User: What chemical problem does the HicB family antitoxin of an Actinomycetota type II toxin-antitoxin system pose for this nanobody?

Target: MKDYLVIYEQAEDGGWGAHSPDVEGVYALGRTREEVEARMVEALSAHLDHLRERGEPVPEPHTEAGRVAA

Starting nanobody: QLQLQESGPGLVKPSETLSLTCTVSGGSDPIFSYQWGWIRQPPGKGLEWIGHIDFLGHADYNPSLENRVTISVDTSKNQFSLKLSSVTAADTAVYYCARVSARGFRRDSFDYRGQGTLVTVSS

Modelled complex:
Amino acid sequence: MKDYLVIYEQAEDGGWGAHSPDVEGVYALGRTREEVEARMVEALSAHLDHLRERGEPVPEPHTEAGRVAA
Amino acid sequence: QLQLQESGPGLVKPSETLSLTCTVSGGSDPIFSYQWGWIRQPPGKGLEWIGHIDFLGHADYNPSLENRVTISVDTSKNQFSLKLSSVTAADTAVYYCARVSARGFRRDSFDYRGQGTLVTVSS
């Protein structure tokens, strides 16, 4: 089972978004971090399954995240 | 090339339901990805975000409208729709469907939109 990096961003109005740098066109939006996390899991899984059902290439995870103290 | 086209009646009577459909074309199964939304511009005013939906049917709405608005998606037709109930003259506006921008995550940020359709609420 492959793990994809997910980036979570909070908007100015307090809502949340999520996307994966390795999977184009999959992102989730919501009011809370927990809601977006759940939506992103569902959206990513469904999107990858759709690609497999169509016989299309499934993107491979190839991005890592880091943190640097400033 | 991604294209979005609004369709629906241009005139709606007060207290009735405004109903619009957006057809998304350009590419293979375009609606099966991304987030899709509705915005409007009342005469002489700025753009107002109405809501958005993902291809799985999860929708979020502008709190000022959420009791009157429903957004739906039909992935088999590459369409999503807007229903706004109990309309008044204040709901007269140009309505746009659009793709929600992924960058910076803002509910009112869009990277593609349709040409827009004027809906007038009048007797």
């Amino acid at each position: 089972m492959k793990d994809y990096l997910v980036i979570y961003e909070q908007a100015e109005d307090g809502g949340w978004g999520a996307h994966s740098p390795d999977v184009e066109g999959v992102y989730a939006l919501g009011r809370t971090r927990e809601e977006v996390e759940a939506r992103m899991v569902e959206a990513l899984s469904a999107h990858l399954d759709h690609l497999r059902e169509r016989g299309e290439p499934v993107p491979e995870p190839h991005t890592e995240a880091g943190r640097v103290a400033a | 090339q991604l294209q979005l086209q609004e369709s629906g009646p241009g005139l709606v009577k007060p207290s009735e339901t405004l109903s619009l459909t957006c057809t998304v074309s350009g590419g293979s199964d375009p609606i099966f990805s991304y987030q899709w939304g509705w915005i409007r511009q009342p005469p002489g005013k700025g753009l107002e975000w109405i809501g958005h939906i993902d291809f799985l049917g999860h929708a979020d709405y502008n709190p000022s409208l959420e009791n009157r608005v429903t957004i739906s998606v039909d992935t088999s037709k590459n369409q999503f729709s807007l229903k706004l109930s109990s309309v008044t003259a204040a709901d007269t506006a140009v309505y746009y469907c659009a793709r929600v921008s992924a960058r910076g995550f803002r509910r009112d940020s869009f990277d593609y939109r349709g040409q827009g359709t004027l809906v007038t609420v009048s007797s």

Reply: The site combines exposed backbone needing hydrogen-bond partners, nonpolar patches needing cover, and charges of both signs. The structures are modelled, so every binding effect is a prediction too. Numbering is sequential along each chain, and mutations always belong to the binder. Each variant is built on and compared with the baseline, the best design so far.

User: Is S28T+Y34F likely to harm binding?

Reply: No, it is predicted to be neutral. Binder T28 loses serine's hydrogen bond to target R54. Binder F34 keeps the backbone bond to target G25 and the packing against G25 and Y27, suggesting the tyrosine hydroxyl is dispensable.

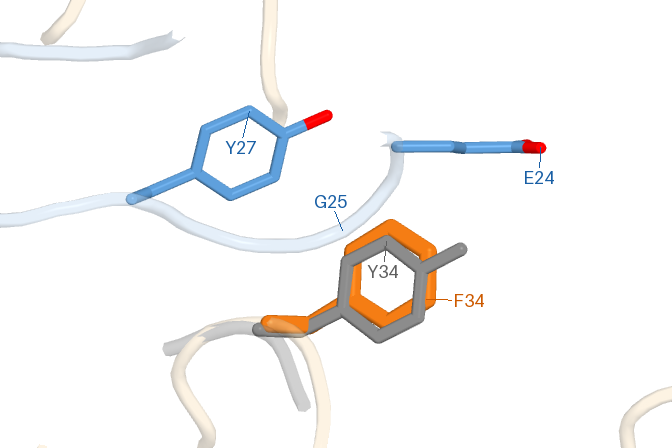
Y34F near target E24, G25 and Y27, with the old side chain gray, the new one orange and target residues blue. In every panel, a dashed line is a polar contact in that particular model; the text goes by what most predictions agree on, which may be fewer bonds.

User: What does D29S+H58Y mean for binding?

Reply: Predicted binding is unaltered. Binder S29 trades a salt bridge with target R54 for a hydrogen bond, while binder Y58, like histidine, rests on target R39 and bonds to E42.

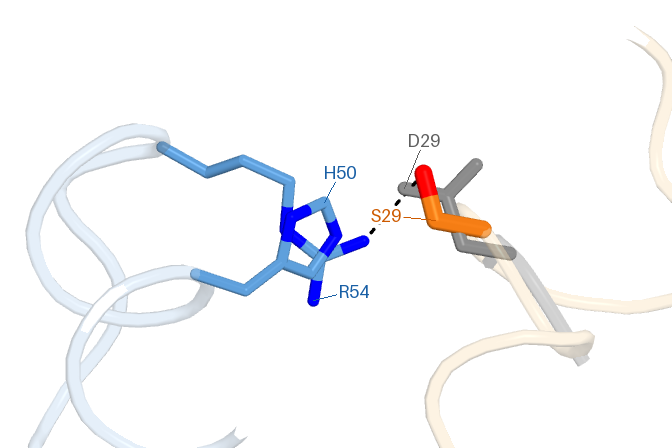
D29S with target H50 and R54.

User: Would S33G+Q35N outcompete the baseline?

Reply: Yes, by a large predicted margin, and it becomes the baseline. Binder G33 gives up serine's hydrogen bond to target H47 and pairs backbone to backbone with Y27. The shorter binder N35 still bonds to that backbone, and binder R103 gains a salt bridge to target E9. Smaller residues may seat the CDR1 loop better, though neither mutation can be credited alone.

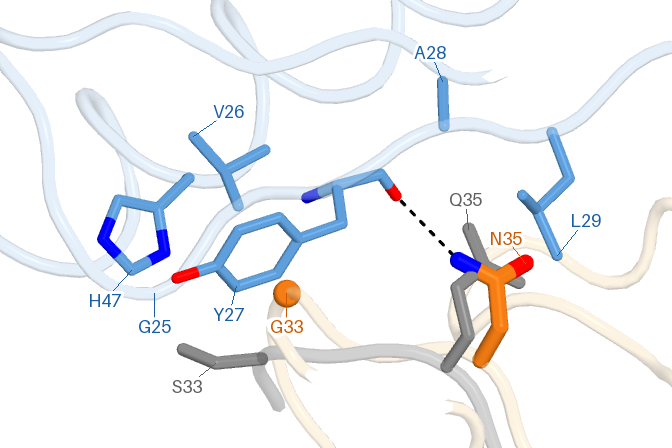
S33G+Q35N with target G25 through L29 and H47.

User: Does A102E compromise recognition?

Reply: No, modelled recognition is unaffected. Binder E102 lies against target Y27 as alanine does, and its charge finds no partner.

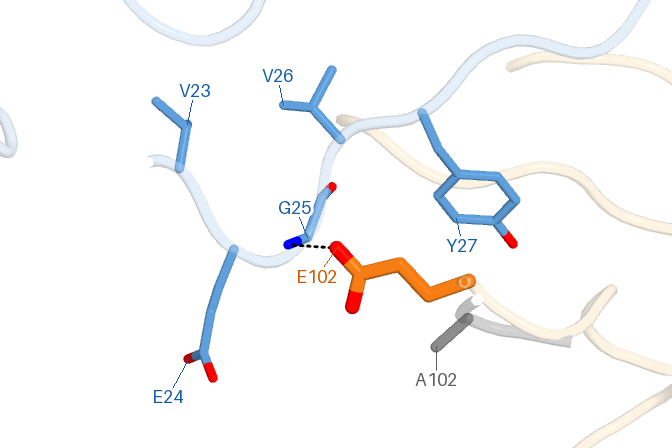
A102E with target V23 through Y27.

User: Is F32Y likely to be harmful?

Reply: No, it is expected to be neutral. Either ring leans on target H50, and the added hydroxyl makes no new bond.

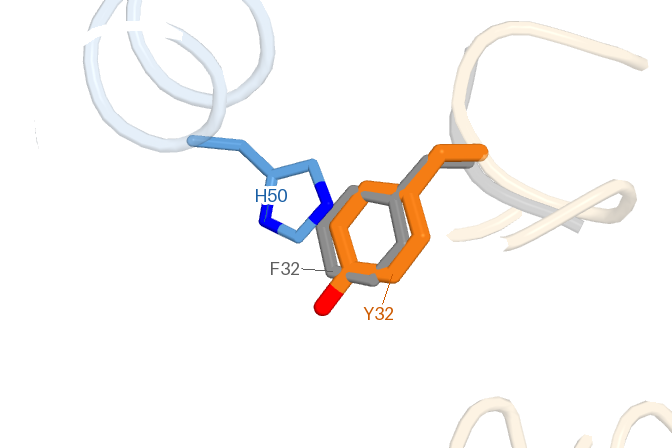
F32Y with target H50.

User: Summarise the effect of G33P+N35H.

Reply: Predicted binding is greatly reduced. Binder P33 touches target G25, V26 and H47 but loses the backbone bond to Y27. Binder H35 bonds to target Y27, while neighbouring binder Y34 loses its packing. Proline's rigidity, histidine's bulk or both may be responsible.

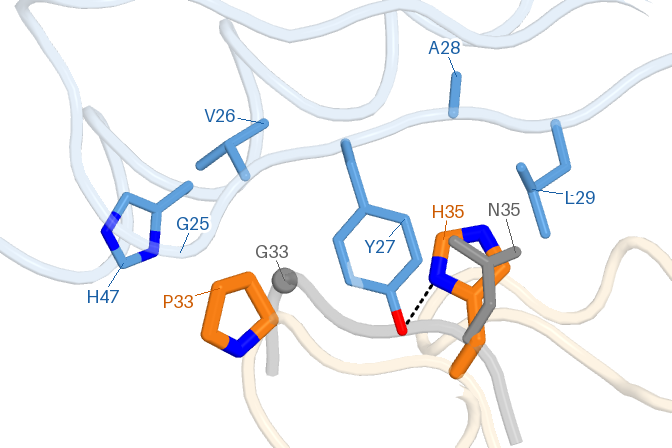
G33P+N35H with target G25 through L29 and H47.

User: Would N35Y outcompete the baseline?

Reply: No, it is predicted to lose heavily. The ring spreads over target Y27, A28 and L29, bonding to the backbone of L29 instead of Y27. Binder G33 also loses its backbone bond, suggesting that bulk displaces the loop.

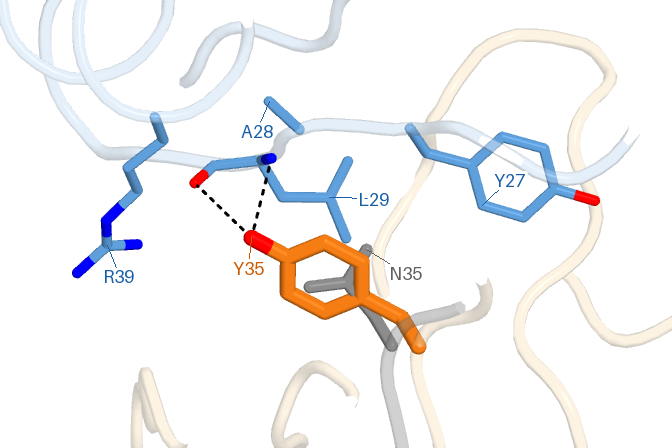
N35Y with target Y27, A28, L29 and R39.

User: Does R106N compromise recognition?

Reply: No, computed recognition is unchanged. Binder R106 in CDR3 has no stable contact to lose, and asparagine only grazes target A11 and D13.

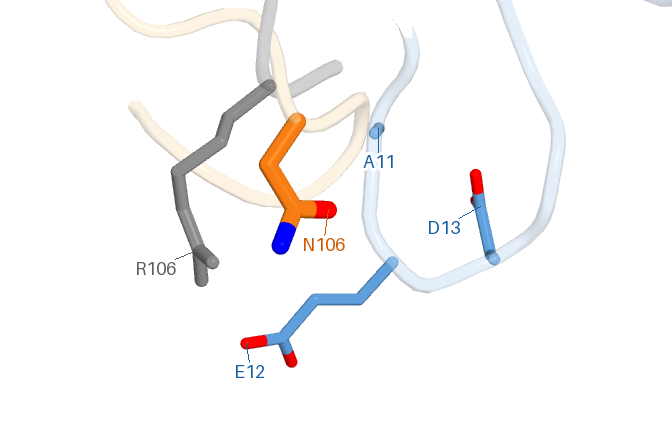
R106N with target A11, E12 and D13.

User: Is F32T likely to harm binding?

Reply: Yes, it is predicted to be harmful. Threonine still meets target H50, but binder D29 loses its salt bridge to target R54. An aromatic ring may support this part of CDR1 better against the target helix.

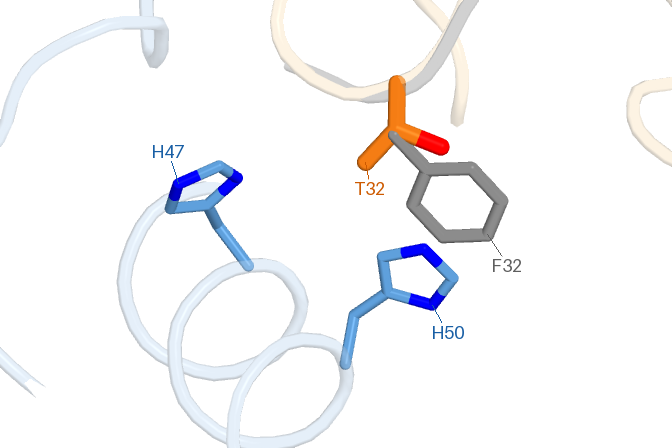
F32T with target H47 and H50.

User: What is the consequence of N35H alone?

Reply: Modelled binding falls sharply. Histidine adds packing against target Y27 and A28, but asparagine's side-chain bond to the Y27 backbone disappears, as does binder G33's backbone bond. A large loss therefore needs no proline.

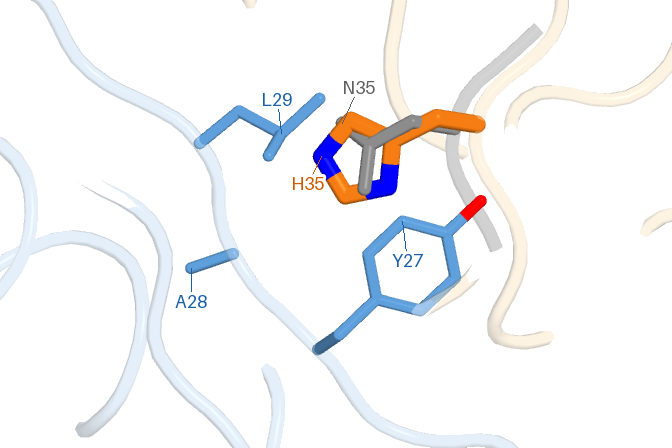
N35H with target Y27, A28 and L29.

User: Would G33I+A59G outcompete the baseline?

Reply: Plausibly not; the predictions are evenly matched. Binder I33 exchanges the backbone bond to target Y27 for packing against G25 and H47. In CDR2, binder G59 gains a backbone hydrogen bond to target R39, so gains and losses may cancel.

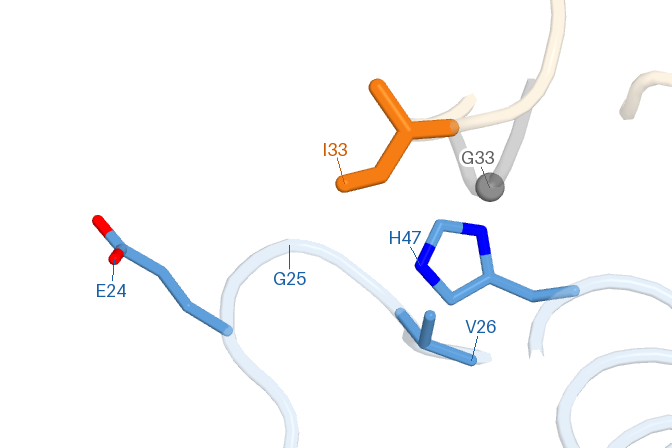
G33I with target E24, G25, V26 and H47.

User: Does N35H+R103Y compromise recognition?

Reply: Yes, predicted recognition suffers. Binder H35 again comes with the loss of G33's bond to target Y27. Binder Y103 gives up the salt bridge to target E9 and finds no lasting replacement.

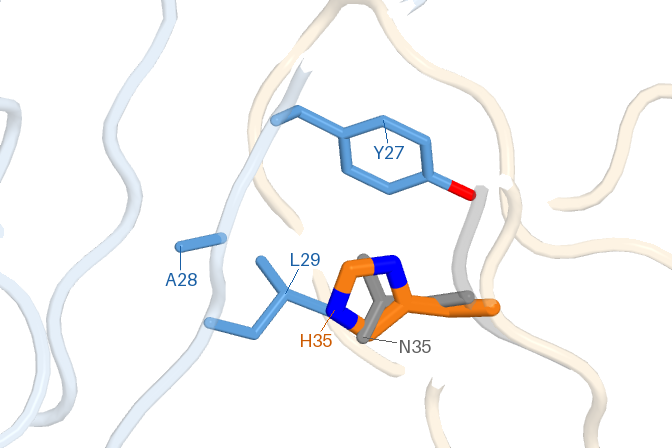
N35H with target Y27, A28 and L29.

User: Is D60S likely to be harmful?

Reply: Yes, the predicted harm is large. Binder D60 in CDR2 forms salt bridges with target R31 and R39, despite nearby E35. Serine hydrogen-bonds to target R39 and the L29 backbone, apparently a poor substitute for that charge pairing.

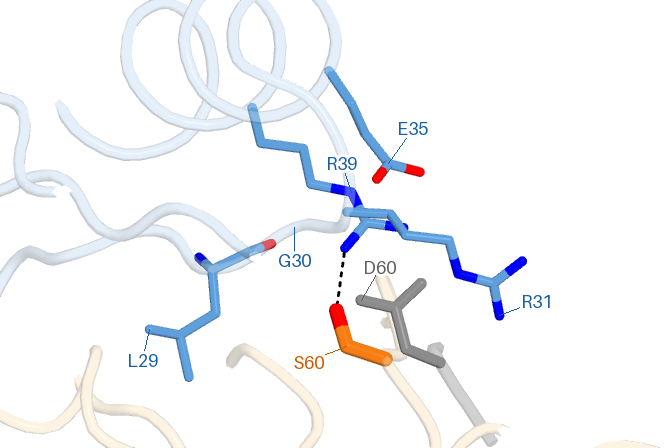
D60S with target L29, G30, R31, E35 and R39.

User: Summarise the effect of G33Q.

Reply: Computed binding is reduced. Glutamine reaches the backbone of target E24 and touches G25 and H47, but glycine's bond to Y27 is lost, along with binder R103's salt bridge. The isoleucine variant shares both losses without a penalty, so they are not the whole explanation.

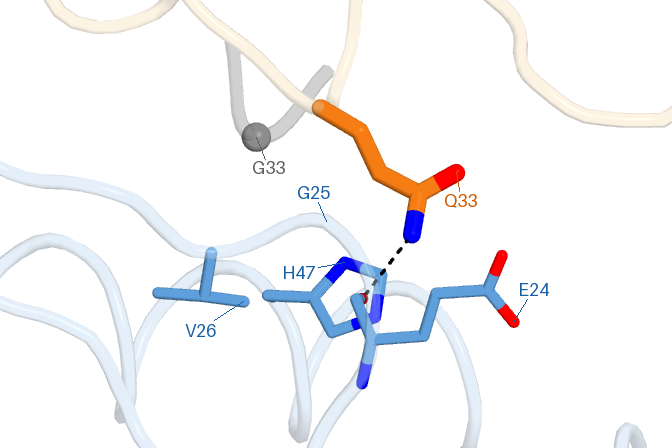
G33Q with target E24, G25, V26 and H47.

User: Would F32H+D60Y outcompete the baseline?

Reply: No, it is expected to lose. Binder H32 keeps contact with target H50 and adds H47. Binder Y60 covers target L29 through R31 and bonds to D13, but forfeits the arginine salt bridges. Given D60S, the missing charge is a plausible cause.

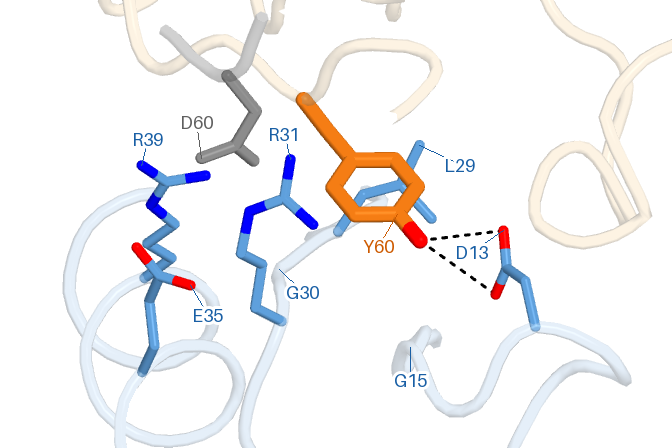
D60Y with target D13, L29, G30, R31 and R39.

User: Does G104S compromise recognition?

Reply: No, predicted recognition improves greatly, and this becomes the baseline. In CDR3, glycine skims target G17, A28 and L29, whereas serine merely brushes E9, so direct contacts do not explain the gain. The effect may be indirect: binder N35 adds packing and a backbone hydrogen bond with target Y27, and binder D60 settles against target R31. Binder R103's salt bridge is lost and appears dispensable.

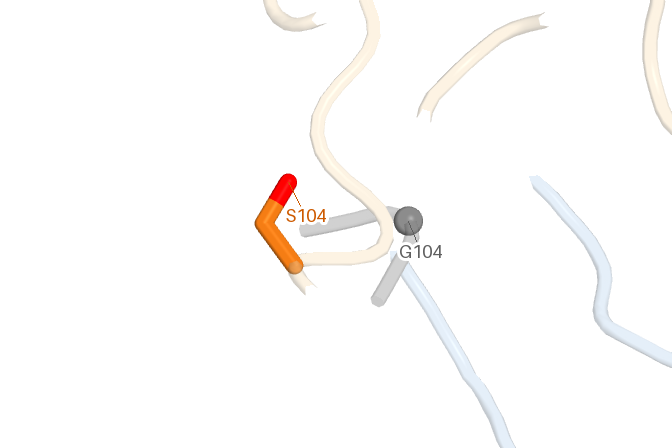
G104S, with the old binder overlaid on the new pose and no target residue close enough to draw.

User: Is F55H+R107K likely to harm binding?

Reply: Yes, severe harm is predicted. Binder F55 in CDR2 covers nonpolar target V26, A43 and A46, while the more polar histidine scarcely reaches A46. Binder K107 retains the salt bridge to target D13, which points to F55H without isolating it.

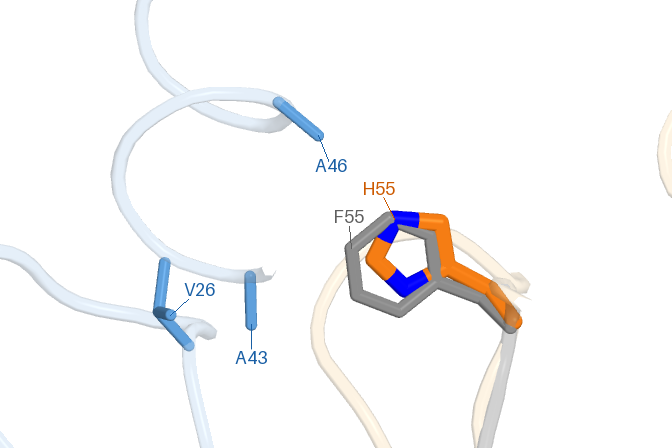
F55H with target V26, A43 and A46.

User: What does V100R+S104V mean for binding?

Reply: Predicted binding is reduced. Binder R100 keeps its backbone bond to target Y27 and contact with L29, but loses valine's packing against Y27. Binder V104 has no stable contact and replaces the favorable serine. Either mutation could be responsible.

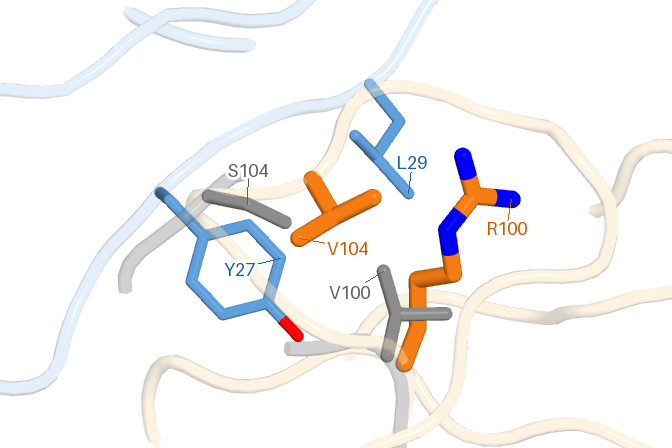
V100R+S104V with target Y27 and L29.

User: Would S101D outcompete the baseline?

Reply: No, it is predicted to fall far behind. Binder S101 only grazes target Y27, and aspartate has no steady partner. Binder N35 and V100 both lose the bonds their backbones make to target Y27, suggesting that the mutation disturbs the surrounding loops.

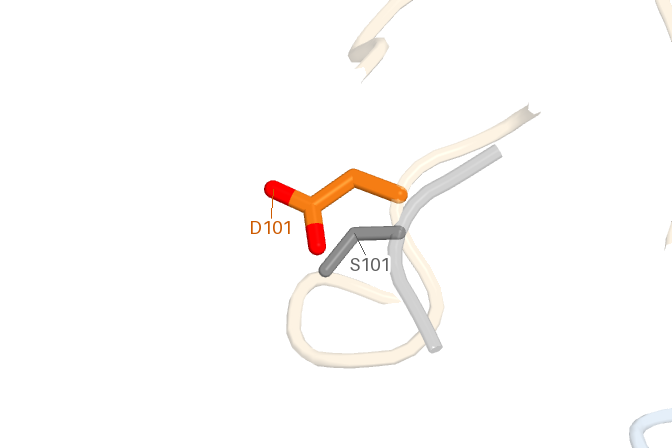
S101D, with no target residue close enough to draw.

User: Which design is best overall, and what does this target want?

Reply: The best carries S33G+Q35N+G104S. It is predicted to bind far better than the start, with a confidently modelled interface.

Final nanobody: QLQLQESGPGLVKPSETLSLTCTVSGGSDPIFGYNWGWIRQPPGKGLEWIGHIDFLGHADYNPSLENRVTISVDTSKNQFSLKLSSVTAADTAVYYCARVSARSFRRDSFDYRGQGTLVTVSS

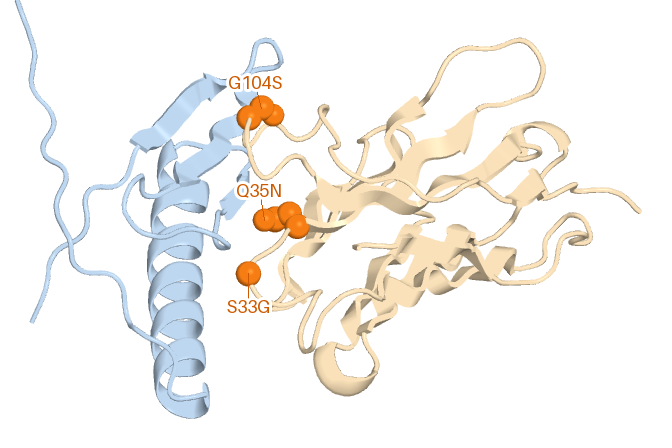
The final complex, with the target pale blue, the binder pale orange and side chains that differ from the start as orange spheres.

The predictions favor a close fit around target Y27 and L29: glycine at binder position 33 and asparagine at 35 to engage the backbone, with an aromatic ring at 34 and valine at 100 for packing. Serines at binder 101 and 104 are favored despite little contact, perhaps because they shape CDR3.

Around that core, they favor an aromatic residue at binder 32 against target H50, phenylalanine at binder 55 over target V26, A43 and A46, and aspartate at binder 60 between target R31 and R39. Binder positions 28, 29, 58, 102 and 106 tolerate the substitutions tried. The predictions argue against rings at binder 35, threonine at 32, glutamine at 33, aspartate at 101 and removing the charge at 60, even when the replacement makes new contacts.